# Nanobody replacements against S-adenosylmethionine decarboxylase proenzyme

The target is S-adenosylmethionine decarboxylase proenzyme: MTNALGRHVLLEFYGCPPETLTSTDYVEDVLVGAARVSNAHIVNHLFHQFLPYGVSGVVVIEESHYTIHTWPEHGYAAIDLFTCSDDVDVEVAIQYLKDHFKPSKIEKVEVDRGVNFKLEAV

The starting nanobody, numbered sequentially and not by an antibody scheme, is: QVQLQESGGGLVQAGGSLRLSCAASERLDNIYRMGWFRQGPGKEREFAAAIRLYVGSIYYADSVKGRFTISRDNDKNTVYLQMNSLKPDDTAVYYCAAELVLTLGSPEDEEAYDYWGQGTQVTVSS

Modelled complex:
Amino acid sequence: MTNALGRHVLLEFYGCPPETLTSTDYVEDVLVGAARVSNAHIVNHLFHQFLPYGVSGVVVIEESHYTIHTWPEHGYAAIDLFTCSDDVDVEVAIQYLKDHFKPSKIEKVEVDRGVNFKLEAV
Amino acid sequence: QVQLQESGGGLVQAGGSLRLSCAASERLDNIYRMGWFRQGPGKEREFAAAIRLYVGSIYYADSVKGRFTISRDNDKNTVYLQMNSLKPDDTAVYYCAAELVLTLGSPEDEEAYDYWGQGTQVTVSS
Repeated sequence: MTNALGRHVLLEFYGCPPETLTSTDYVEDVLVGAARVSNAHIVNHLFHQFLPYGVSGVVVIEESHYTIHTWPEHGYAAIDLFTCSDDVDVEVAIQYLKDHFKPSKIEKVEVDRGVNFKLEAV
Repeated sequence: QVQLQESGGGLVQAGGSLRLSCAASERLDNIYRMGWFRQGPGKEREFAAAIRLYVGSIYYADSVKGRFTISRDNDKNTVYLQMNSLKPDDTAVYYCAAELVLTLGSPEDEEAYDYWGQGTQVTVSS
């Protein structure tokens, strides 16, 4: 079975309406909302507005973190969902993000983290 | 379905203070944003203040900035509007509003808010 410490989901959101990716407040609230609905326990969050526009942010959760970086000019967002807990429902988080950023296409890559750390002990 | 109940309005002399309360029938954790709007005699309703309840960010209209403070008490499901240095022009019916589900709407946009209280009268005498 898996001996990974965490599950890291990398999302590519394409074709998002630029207005969903431009406002720091909106982007922050969407990512915080995704954490809440997925049963993650928020510790802190930090979001930054870039010029001319674009948002980068992180939501620190007890189970690890969610991150985002937006390119409104490309209708694109890069999103990371990282959790060490099976109690966090990543699929609910993904659906919430889709509902509020409204991508026309997504790509998802899952990466197990903290794999083989016990195998290197010899 | 969120019910909002304002309280704390009344008559106050210019320069005085009042604190308005808005009790929600829903947990504040389940509400995206709450705001205060006001409508003076013969005027259209205007934005006063709002708070994003997920992250705690606060917005004020220029006309009240520095004099009004919005805050919350999650245990009481209540949002407050502390109004200091009141002026006769602050005389209005003050409405509490709530936006349950996150939208792109601006905090100043009445159309963004789904639920409204009945209003509480604030009268500032000279």

All structures and binding effects here come from computation, not from measurement.

## The CDR3 and CDR2 loops

Is binding predicted to be stronger or weaker for the p.Leu104Lys mutant?

Weaker, so the starting design remains the parent sequence. The binder's Leu104, in CDR3, rests against target Glu19, Thr20 and Tyr26. With lysine, the complex cannot be modelled reliably, so the new contacts are unknown. Although a glutamate is close by, this spot may suit a nonpolar side chain better than a charged one.

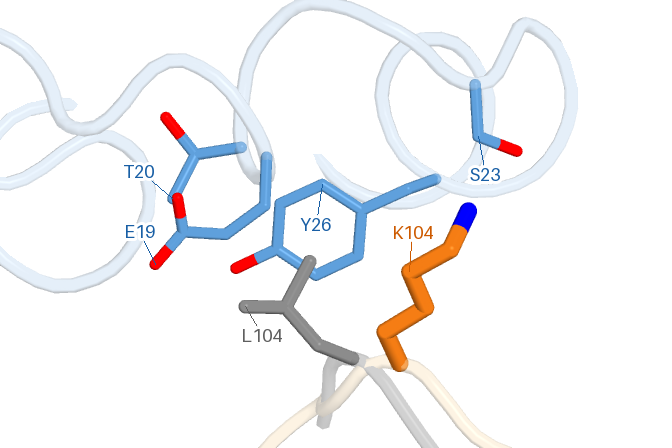
The p.Leu104Lys replacement, with the old side chain gray, the new one orange, and target Glu19, Thr20, Ser23 and Tyr26 blue. In every panel, a dashed line is a polar contact in that particular model; the text goes by what most predictions agree on, which may be fewer bonds.

Does p.Tyr54Trp reduce the binder's predicted affinity?

No, it raises it, and this mutant becomes the parent sequence. Tyrosine and tryptophan at this CDR2 position both lie against Gly33 and Arg36 on a target helix. Glycine leaves the helix backbone exposed, and the broader indole ring probably covers that flat patch more fully.

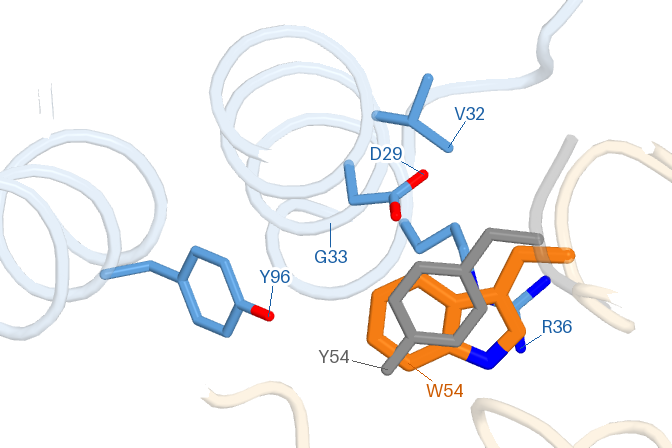
The p.Tyr54Trp replacement beside target Asp29, Val32, Gly33 and Arg36.

Is the nanobody expected to bind worse than the parent sequence after p.Arg52Tyr?

Yes, far worse, and arginine stays. The binder's Arg52, in CDR2, forms salt bridges with target Asp25, Glu28 and Asp29. It also presses against Asp25 and hydrogen-bonds to its backbone. The mutant has no trustworthy placement on the target, plausibly because a neutral ring cannot balance this cluster of negative charges.

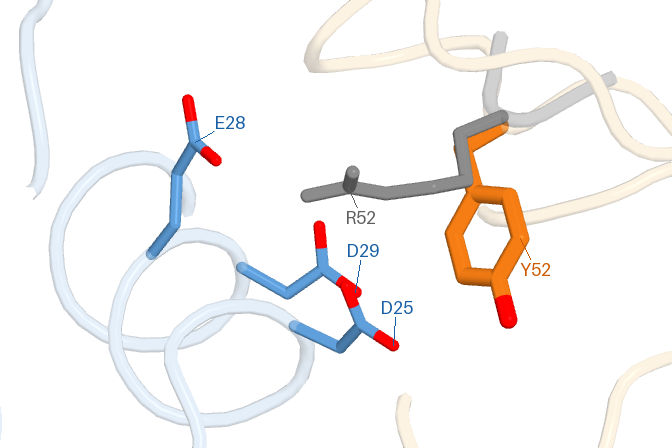
The p.Arg52Tyr replacement with target Asp25, Glu28 and Asp29.

Which word describes the computed effect of p.Leu104Tyr on binding?

Decline, so leucine is kept. Both side chains reach from CDR3 to target Glu19 and Tyr26, and the contacts do not explain the difference. Leucine's smaller, nonpolar shape may simply fit better.

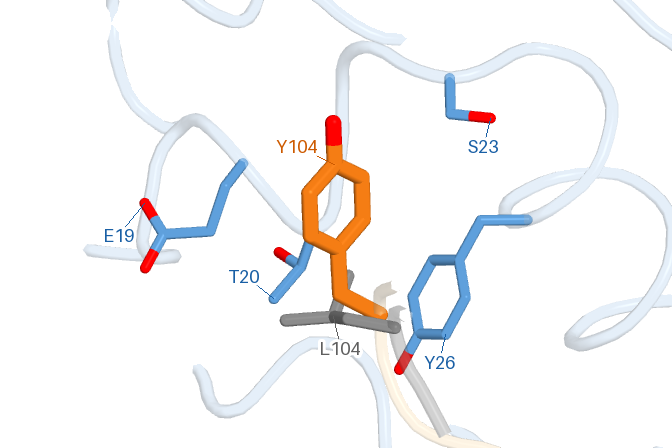
The p.Leu104Tyr replacement near target Glu19, Thr20, Ser23 and Tyr26.

## Around target Asp29

Which fits the modelled binding of p.Tyr32Val, stronger or weaker?

Stronger, and the replacement is carried forward. The binder's Tyr32, in CDR1, leans on target Asp29 and hydrogen-bonds to it, whereas valine makes no consistent target contact in this mutant. Lost contacts do not account for a gain. Perhaps the smaller residue lets neighboring side chains settle more comfortably.

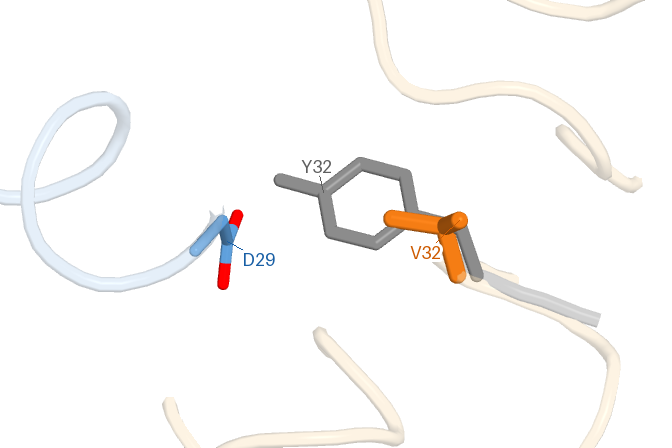
The p.Tyr32Val replacement next to target Asp29.

Does p.Leu102Pro lower the expected affinity for the target?

No, it increases it, and proline joins the parent sequence. Like leucine, it sits against target Tyr26, Asp29, Val30 and His100. Since the partners are unchanged, the benefit may come from proline's ring restricting the CDR3 backbone while supplying a compact nonpolar surface.

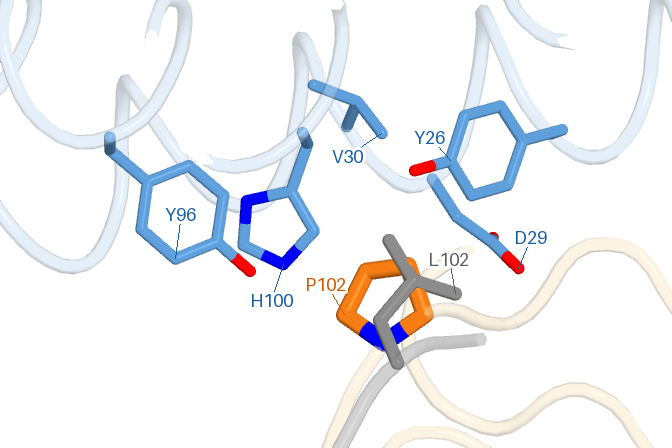
The p.Leu102Pro replacement among target Tyr26, Asp29, Val30, Tyr96 and His100.

Is p.Pro102Ile predicted to make a poorer binder than the parent sequence?

Yes, a much poorer one, so proline remains. Isoleucine still meets target Tyr26, Asp29 and Val30, but touches Tyr96 instead of His100. Elsewhere, the hydrogen bond from binder Asn30 to target Arg36 disappears. The branched side chain may shift the binder's seating, which suggests that being nonpolar is not enough here.

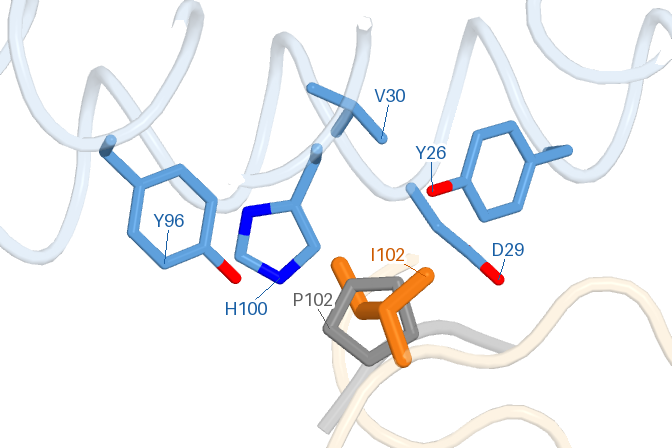
The p.Pro102Ile replacement with target Tyr26, Asp29, Val30, Tyr96 and His100.

## CDR1 at target Arg36

What effect does p.Asn30Asp have on computed binding?

None to speak of, and the parent sequence keeps asparagine. The hydrogen bond between binder Asn30 and target Arg36 becomes a salt bridge. The added attraction may be offset by the cost of drawing water away from a charged group.

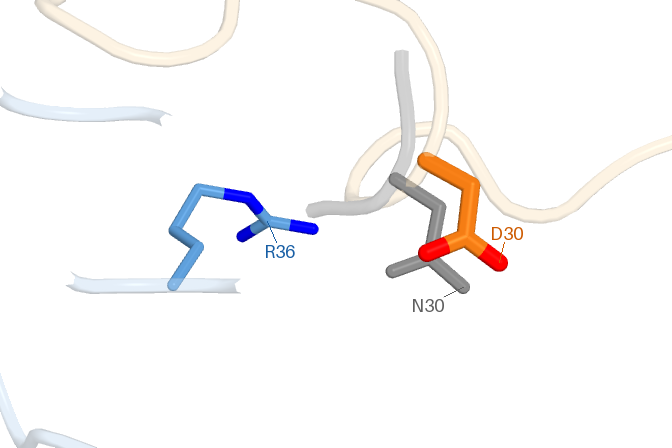
The p.Asn30Asp replacement beside target Arg36.

## CDR3 and CDR2 along the target's helical face

Does predicted binding become stronger or weaker with p.Pro102Ala?

Much weaker, and the mutant is set aside. Alanine retains target Tyr26 and Asp29 but no longer reaches Val30 or His100, and binder Trp54 loses its contact with target Val32. Alanine probably fills too little space and leaves CDR3 more flexible.

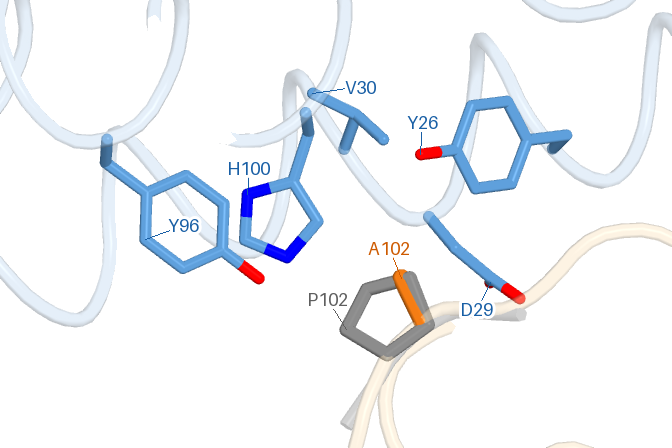
The p.Pro102Ala replacement near target Tyr26, Asp29, Val30, Tyr96 and His100.

Does p.Pro102Glu reduce the modelled affinity?

Yes, sharply, so the parent sequence is unchanged. No dependable bound arrangement emerges to compare with proline's. A likely difficulty is that glutamate brings a negative charge close to target Asp29 and nonpolar Val30, while also giving up the ring.

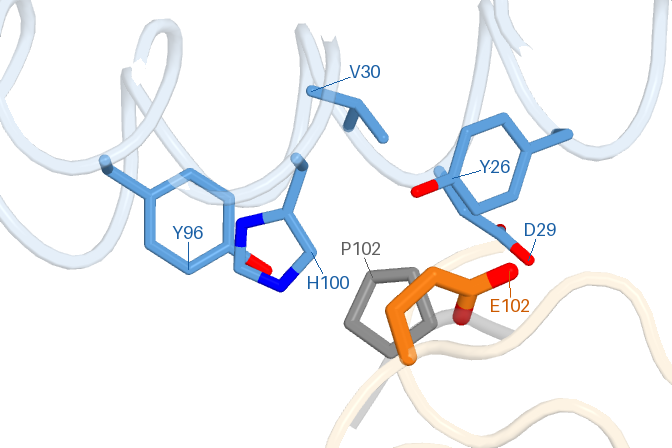
The p.Pro102Glu replacement alongside target Tyr26, Asp29, Val30, Tyr96 and His100.

Is the p.Val55Tyr mutant expected to bind less well than the parent sequence?

Yes, far less well, and valine is retained. The binder's Val55, in CDR2, touches target Glu28 on the helix and His45 on a strand. Tyrosine keeps these and adds target Val32, so the contacts alone do not explain the drop. The ring may be too bulky to fit without strain.

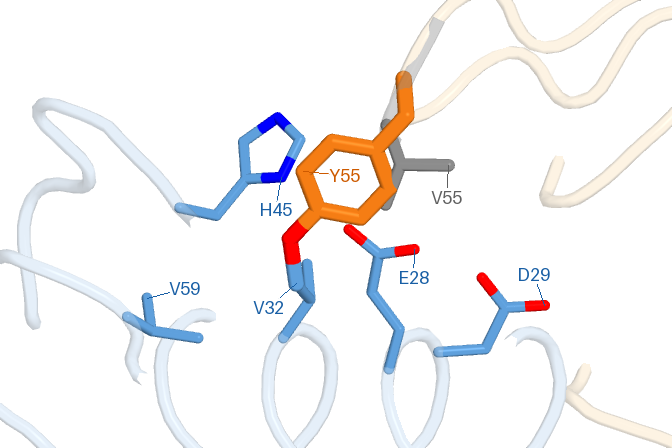
The p.Val55Tyr replacement with target Glu28, Asp29, Val32, His45 and Val59.

What verdict sums up the predicted consequence of p.Pro102Gln for binding?

Decline, and a large one, so proline stays. Glutamine hydrogen-bonds to the backbone of target Asp29 and lies against Asp29 and His100, but gives up Tyr26 and Val30. Binder Asn30 also loses its bond to target Arg36, and binder Trp54 parts from target Val32. The new polar bond apparently cannot repay the lost fit.

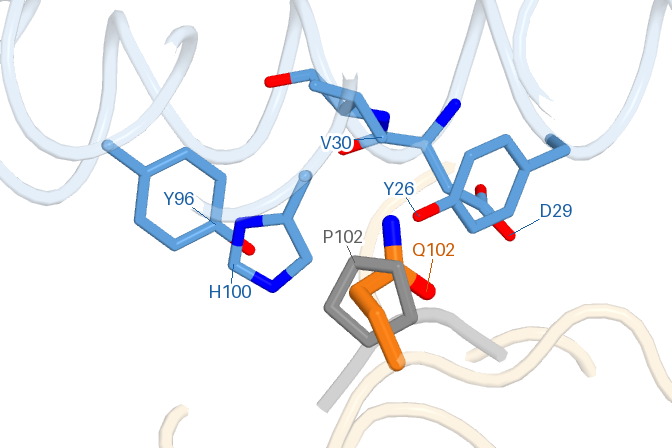
The p.Pro102Gln replacement among target Tyr26, Asp29, Val30, Tyr96 and His100.

Is stronger or weaker the word for the computed binding of p.Trp54Glu?

Weaker, by a wide margin, and tryptophan is kept. In the current parent sequence, binder Trp54 spreads over target Asp29, Val32, Gly33 and Arg36. Glutamate forms a salt bridge with Arg36 but otherwise touches only Val32. Covering the helix seems to matter more here than pairing charges.

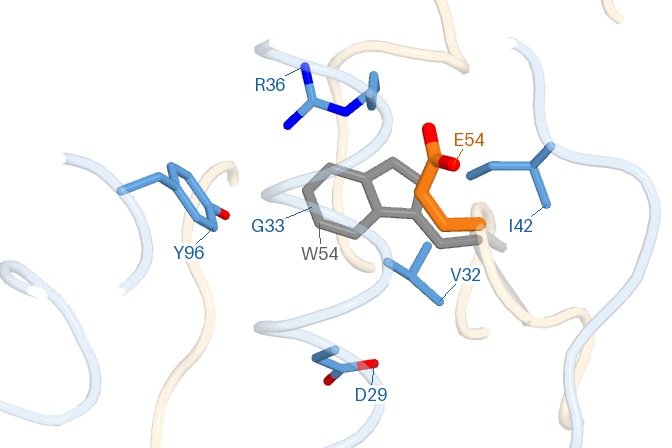
The p.Trp54Glu replacement near target Asp29, Val32, Gly33 and Arg36.

Does p.Trp54Phe reduce the predicted affinity?

Yes, it does, so the parent sequence stands. Phenylalanine meets the same target residues as tryptophan and adds a backbone hydrogen bond to target Arg36. That arginine also gains a salt bridge with the binder's own Asp29 and loses its bond to binder Asn30. These exchanges give no clear explanation, but as with tyrosine, the smaller ring may cover the helix less well.

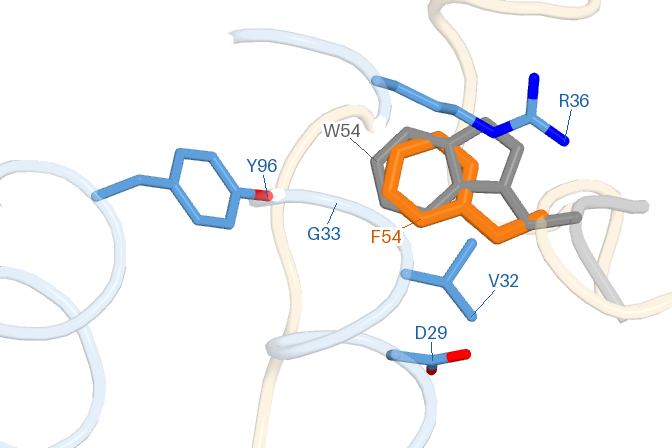
The p.Trp54Phe replacement beside target Asp29, Val32, Gly33 and Arg36.

After p.Pro102Asn, is modelled binding worse than for the parent sequence?

Yes, much worse, and the replacement is dropped. Asparagine hydrogen-bonds to target Tyr96 and the backbone of target Asp29. It stays against Asp29 and Val30 but loses Tyr26 and His100. As with glutamine, hydrogen bonds appear to be a poor trade for proline's shape and rigidity.

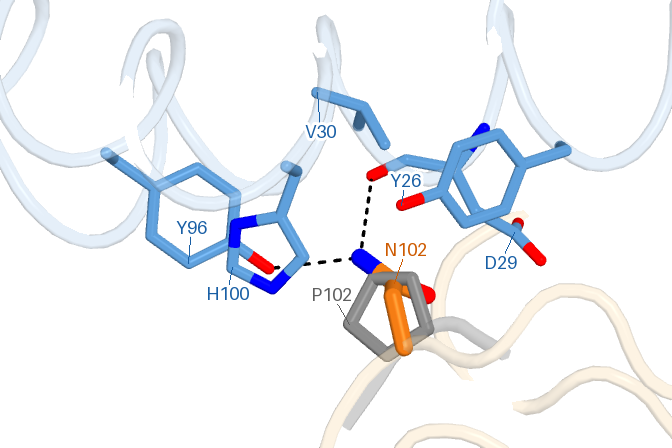
The p.Pro102Asn replacement with target Tyr26, Asp29, Val30, Tyr96 and His100.

## The whole interface

The best design carries p.Tyr32Val/p.Tyr54Trp/p.Leu102Pro. It is predicted to bind far better than the starting nanobody, and its interface is modelled with confidence.

Its sequence is: QVQLQESGGGLVQAGGSLRLSCAASERLDNIVRMGWFRQGPGKEREFAAAIRLWVGSIYYADSVKGRFTISRDNDKNTVYLQMNSLKPDDTAVYYCAAELVPTLGSPEDEEAYDYWGQGTQVTVSS

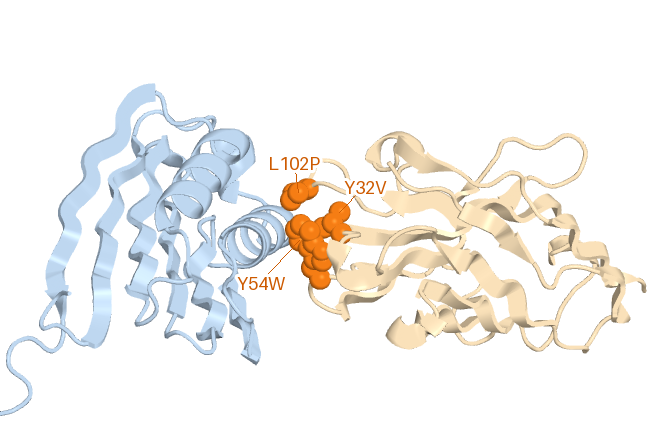
The final complex, with the target pale blue, the binder pale orange and the side chains of p.Tyr32Val/p.Tyr54Trp/p.Leu102Pro as orange spheres.

What does this target want from a binder?

The predictions favor a positive charge, as in binder Arg52, facing target Asp25, Glu28 and Asp29. They also favor a broad aromatic ring at binder position 54, over target Gly33 and Arg36, with tryptophan the best of those tried. At position 102, compact, rigid proline does best against target Tyr26, Asp29, Val30 and His100.

Modest aliphatic side chains are preferred at binder Val55, Leu104 and Val32, the last of which does touch target Asp29 in the final model. Binder position 30 accepts asparagine or aspartate opposite target Arg36. Hydrogen bonds from binder Tyr59 to target Asp25, and from the backbone of binder Asp29 to target Arg36, are present but untested.

The predictions argue against removing the charge at binder position 52, putting tyrosine at 55 or 104, shrinking the ring at 54, or placing charged residues at 54, 102 or 104. They also disfavor trading Pro102 for a smaller, branched or polar residue, even one that adds hydrogen bonds.